Q: The target is an Oceanotoga ABC transport system ATP-binding protein, also annotated as a lipoprotein-releasing system ATP-binding protein. How does the starting nanobody sit on it?

Target: MMTETILKVKNLNFAYKKNIILKNINVHFQENQLYSIYGPSGSGKSTLLYLLGGLIKDKNKNIIKKDNLKVGFLFQTHNLIKELSIYENIKISQLIKNEDDDEKIYELLKEMGIYHIKNNYPDQISGGEAQRVSFIRTLIADTKIILCDEPTASLDTKNKEIIYNIISQYKKNKLIIIATHDENVKKYSDKTFNLIDGNLEEGG

Starting nanobody: QVQLQESGGGLVQAGGSLRLSCAASGNTFSLDAMGWYRQAPGKEREFVAGIRDTTTRYADSVKGRFTISRDNAKNTVYLQMNSLKPEDTAVYYCAAVEGITLKTYWGQGTQVTVSS

A: All structures and binding effects here are inferred by computation, not observed. Numbering runs sequentially along each chain, without an antibody scheme.

The binder's CDR3 lies against target Leu55, Phe73, Phe75 and Arg137. Its framework residues Tyr37, Arg45, Phe47 and Trp106 cover a hydrophobic patch formed by target Ile81, Leu84, Ile92 and Leu95, while CDR1 and CDR2 sit around target Ile96. This design is the baseline until a variant improves on it.

Q: Binder Arg57, in CDR2, only grazes target Gln94 and Glu99. Is R57E harmful or helpful to the complex?

A: Neither; it is predicted to be roughly neutral, so the baseline stays. Glu57 rests against target Ile96 and Lys97, but binder Thr55 loses contact with target Asn98, perhaps cancelling the gain.

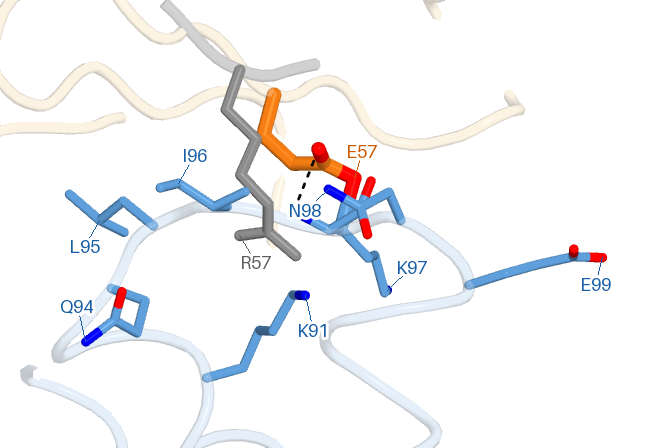
R57E near target Gln94, Ile96, Lys97 and Glu99, with the old side chain gray, the new one orange and target residues blue. Each close-up shows one of several predicted models, with close polar atoms joined by dashes; the text counts only contacts that most of the models share.

Q: Binder Thr56 in CDR2 brushes target Asn98. Leu102 in CDR3 nestles against target Arg137, Thr138 and Ala141, its backbone hydrogen-bonding to that arginine. How does T56N with L102E stack up against the baseline?

A: Far behind it in predicted binding, with no reliable pose. Putting a charge where leucine packs may be costly, but the two substitutions cannot be separated.

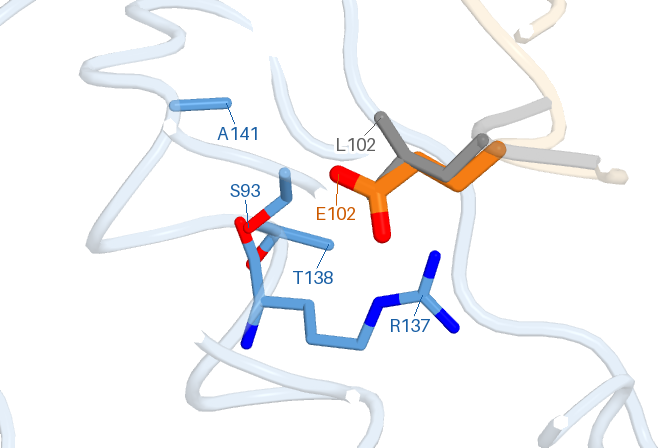
L102E beside target Arg137, Thr138 and Ala141.

Q: Binder Asp32, in CDR1, scarcely reaches target Ile96. True or false: with D32E, the nanobody no longer binds as well as the baseline.

A: False; it is predicted to bind better, and D32E is carried forward. Glu32 lies against target Ile96 and forms a salt bridge with target Lys70, while binder Arg52 no longer sits near that lysine. Better charge pairing probably explains the gain.

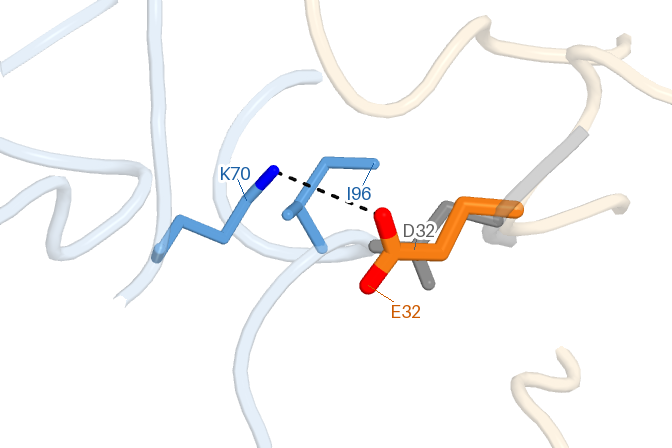
D32E with target Lys70 and Ile96.

Q: In this baseline's CDR2, Arg52 hydrogen-bonds to target Asn98 and the Ile96 backbone. Binder Arg57 now bonds to the target's Gln94 backbone and pairs with its Asp100. Does R52N with R57N enhance binding?

A: Yes, it enhances predicted binding, and both substitutions join the baseline. Asn52 keeps the bond to target Ile96, Asn57 contacts target Asn98 and bonds to its backbone, and binder Gly50 gains a backbone hydrogen bond to that residue. Compact amides may fit this loop better than long arginines, though neither earns the credit alone.

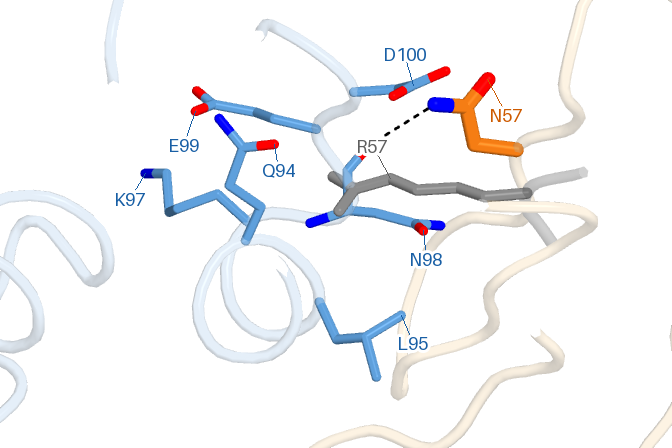
R57N near target Gln94, Asn98 and Asp100.

Q: Binder Gly50 in CDR2 has that backbone bond to target Asn98. Does G50E outperform the baseline?

A: No, it is predicted to underperform badly, and no dependable pose emerges. There is probably little room for a large side chain here.

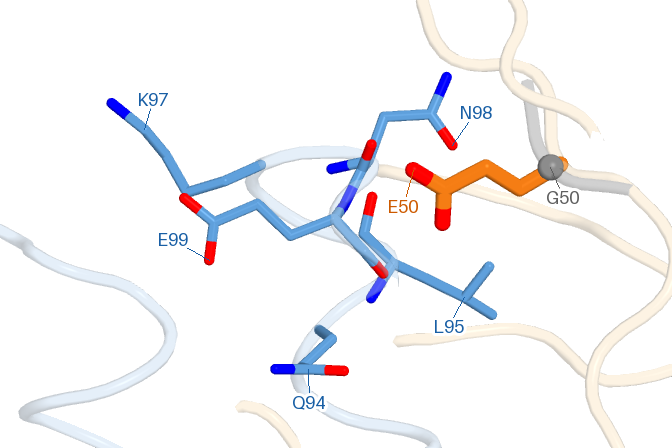
G50E laid onto the earlier design's pose, near target Leu95, Asn98 and Glu99.

Q: Binder Ile100 in CDR3 touches target Leu55 and Phe73, with a backbone-to-backbone hydrogen bond to the latter. Rank I100D against the baseline: which binds more strongly?

A: The baseline, by a wide predicted margin. The variant cannot be placed with confidence, plausibly because a short, charged side chain suits these hydrophobic neighbors poorly.

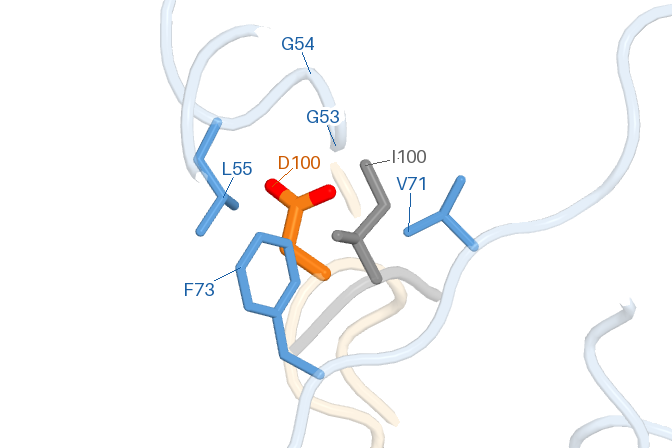
I100D laid onto the earlier design's pose, beside target Leu55 and Phe73.

Q: Binder Thr104, in CDR3, rests on target Ile92. Is T104W harmful or helpful?

A: Very harmful, according to the prediction, which yields no trustworthy pose. The bulky indole ring likely exceeds the space available.

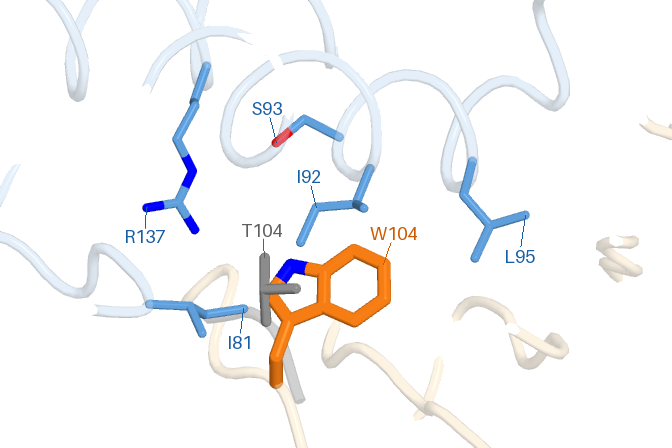
T104W among target Ile81, Ile92, Leu95 and Arg137.

Q: Binder Ala33, in CDR1, sits against target Leu95. How does A33M stack up against the baseline?

A: Behind it in predicted binding. Met33 reaches target Ile96 as well, but the pose shifts, separating binder Tyr37 from target Leu95 and breaking binder Gly50's bond to target Asn98. The added bulk seems to displace the nanobody.

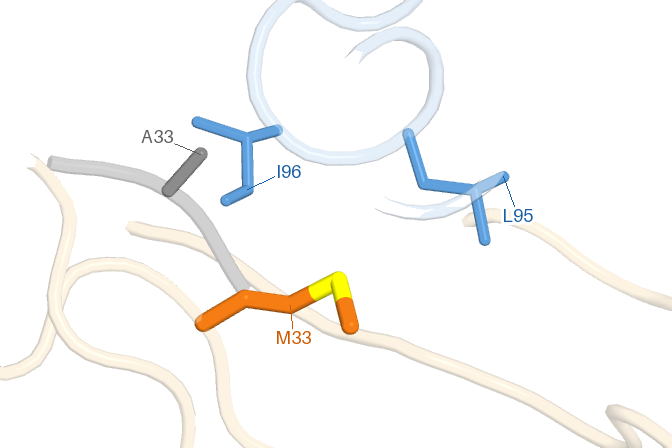
A33M with target Leu95 and Ile96.

Q: Binder Asn52 and Asn57 hydrogen-bond to the target backbone at Ile96 and Asn98, respectively. True or false: with N52D and N57L, the nanobody no longer binds as well.

A: True; it is predicted to bind far less well, without a reliable pose. Neither new side chain normally donates a hydrogen bond as asparagine does, which may matter, though either substitution could be responsible.

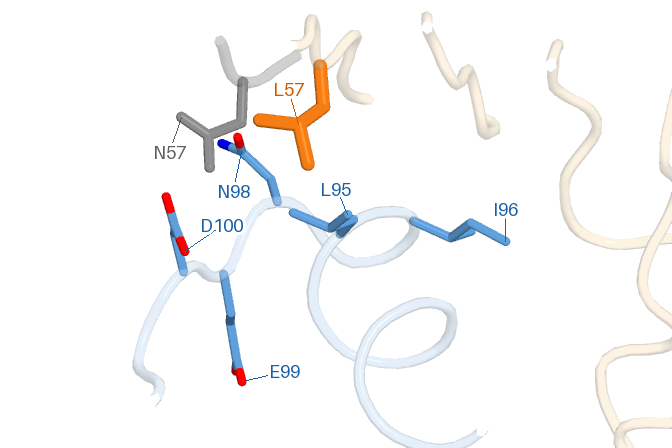
N57L near target Ile96, Asn98 and Asp100.

Q: Binder Ile100 still lies against target Leu55 and Phe73. Does I100F enhance binding?

A: No, it sharply reduces predicted binding. Phe100 keeps the backbone bond and contact with target Phe73 but loses target Leu55. Hydrophobicity alone appears insufficient, and isoleucine's branched shape probably matters.

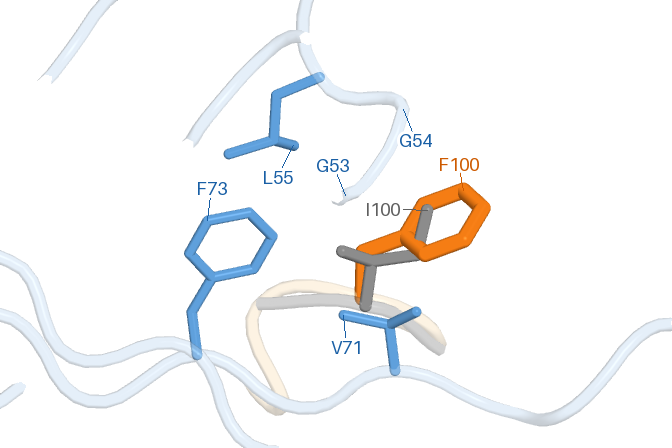
I100F beside target Leu55, Val71 and Phe73.

Q: Binder Thr104 still contacts target Ile92. Does T104A outperform the baseline?

A: Yes, by a large predicted margin, and T104A is carried forward. Ala104 only skims target Asn79, Ile81, Ile92 and Arg137. Elsewhere, binder Phe29 gains contact with target Leu55, and binder Arg45 forms a salt bridge with target Glu88. A smaller side chain may let the surrounding surfaces settle together, which also fits the tryptophan result.

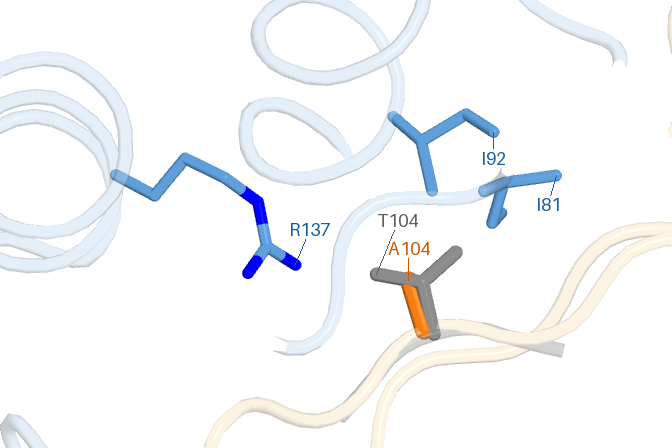
T104A among target Ile81, Ile92 and Arg137.

Q: Binder Gly50 retains its backbone bond to target Asn98. Rank G50H against the new baseline.

A: The baseline is predicted to bind far more strongly. His50 meets target Leu95, but the pose moves, costing binder Glu32 its salt bridge and binder Ala33 its contact with that leucine. As with glutamate, crowding is the likely cause.

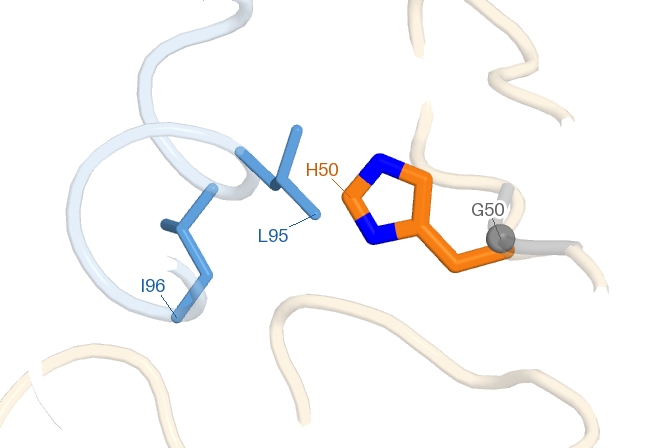
G50H near target Leu95 and Ile96, with the old binder laid onto the new pose.

Q: Binder Asn57 touches and hydrogen-bonds to target Asn98, while Ala96 in CDR3 grazes target Ile92. Is N57G with A96V harmful or helpful?

A: Very harmful in the prediction. Neither new residue holds a steady target contact, and binder Gly50 loses its bond to target Asn98. A loosened CDR2 could explain this, but the valine may also contribute.

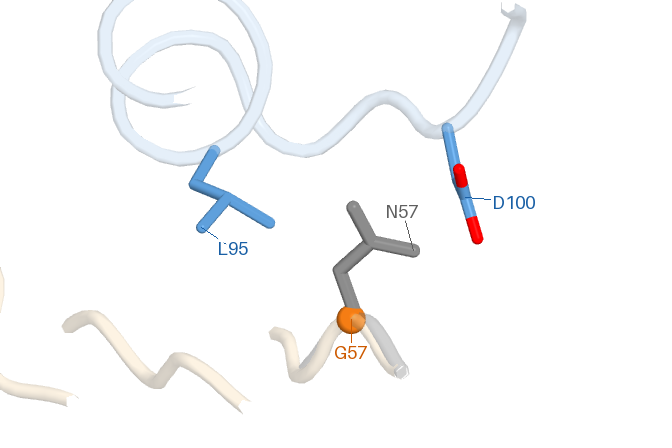
N57G near target Leu95 and Asp100, with the old binder laid onto the new pose.

Q: Given binder Ala96's marginal contact with target Ile92, how does A96F alone stack up?

A: Far behind the baseline in modelled binding. Phe96 still hardly meets target Ile92, while binder Arg45, Asn57 and Trp106 lose their packing against target Glu88, Asn98 and Ile81, respectively. The ring may disturb the nanobody's own binding face.

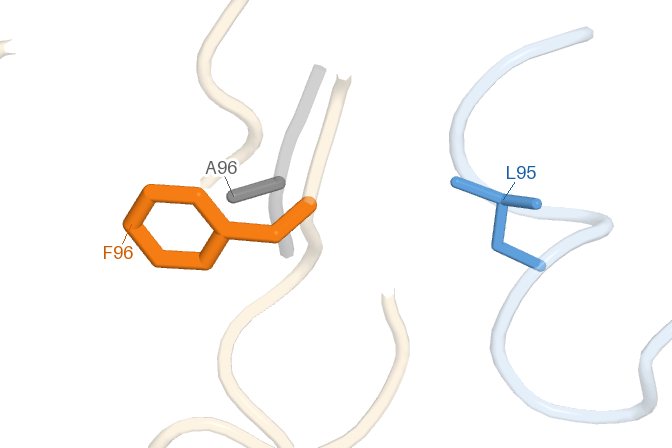
A96F with target Leu95.

Q: Binder Ala33 remains against target Leu95. True or false: with A33F, the nanobody no longer binds as well as the baseline.

A: True, it is expected to bind less well. Like methionine, Phe33 adds contact with target Ile96 but shifts the pose, this time breaking the salt bridge to target Lys70. Both results suggest that this position needs to stay small.

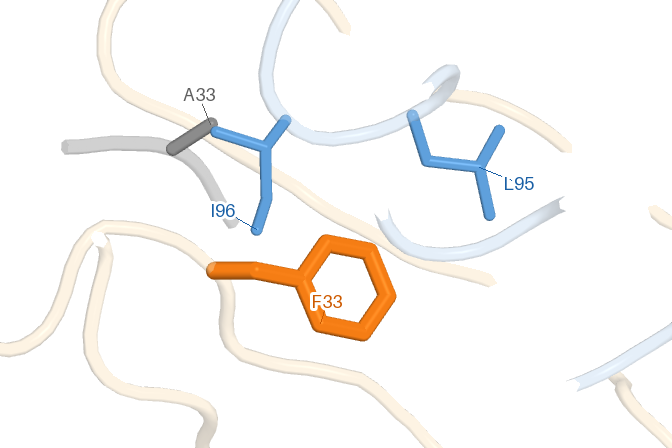
A33F beside target Leu95 and Ile96.

Q: Binder Phe29, in CDR1, leans on target Leu55. Does F29I enhance binding?

A: No, predicted binding is essentially unaltered, so Phe29 stays. Ile29 makes no lasting target contact, suggesting that the ring's contact contributes little.

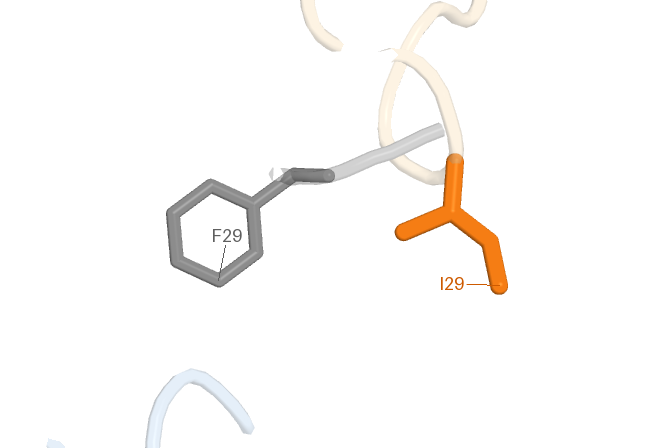
F29I with the old binder laid onto the new pose and no target residue close enough to draw.

Q: Binder Thr55, in CDR2, hydrogen-bonds to target Asn98 through both backbone and side chain. Does T55L outperform the baseline?

A: No, it is predicted to underperform. Leu55 keeps the backbone bond but lacks a hydroxyl for the other, a loss that probably outweighs the contacts gained elsewhere.

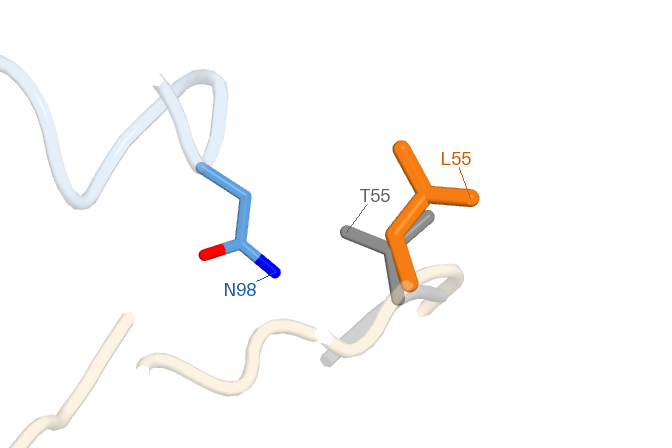
T55L with target Asn98.

Q: Binder Glu32 pairs with target Lys70 and touches target Ile96. Rank the reversion E32D against the baseline.

A: They look equivalent in predicted binding, so Glu32 stays. Asp32 loses the contact with target Ile96 but, unlike in the starting design, makes the salt bridge. The intervening substitutions may have brought the lysine within reach of the shorter acid.

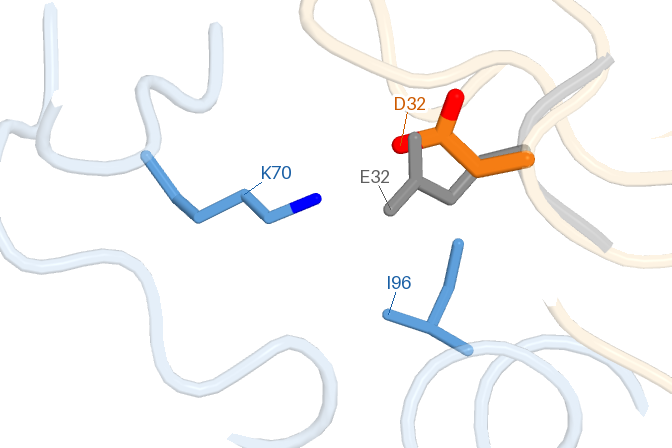
E32D beside target Lys70 and Ile96.

Q: Which design is best overall?

A: The one carrying D32E, R52N, R57N and T104A. It is predicted to bind far better than the start, with a confidently modelled interface.

Final nanobody: QVQLQESGGGLVQAGGSLRLSCAASGNTFSLEAMGWYRQAPGKEREFVAGINDTTTNYADSVKGRFTISRDNAKNTVYLQMNSLKPEDTAVYYCAAVEGITLKAYWGQGTQVTVSS

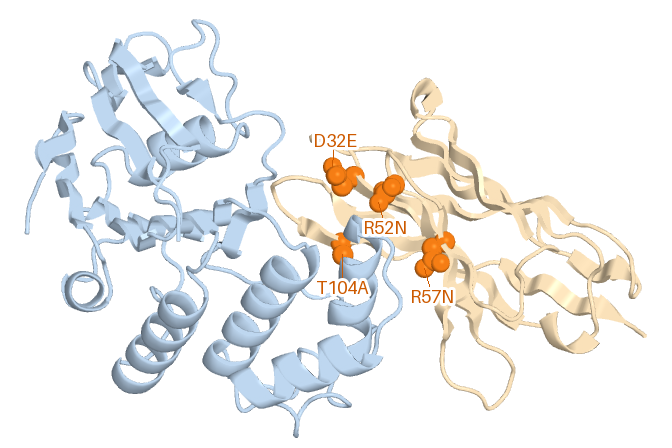
The whole final complex, with the target pale blue, the binder pale orange and side chains that differ from the start as orange spheres.

Q: What does this target want from a binder?

A: The predictions favor a closely fitted hydrophobic center. Binder Ile100 supplies a branched side chain against target Leu55 and Phe73, and binder Leu102 sits against target Thr138 and Ala141. Binder Tyr37, Val97 and Trp106 cover the patch around target Ile92, although no variant tests them.

Around that center, they favor neutral hydrogen-bonding side chains at binder positions 52, 55 and 57, facing target Ile96 and Asn98. An acid at binder position 32 complements target Lys70, and binder Arg45 complements target Glu88.

They also favor keeping binder Ala33, Gly50, Ala96 and Ala104 small. The things to avoid are bulk at those positions, aspartate or phenylalanine at binder position 100, and loss of the hydroxyl on binder Thr55. An extra local contact appears to be a poor trade when it displaces the rest of the interface.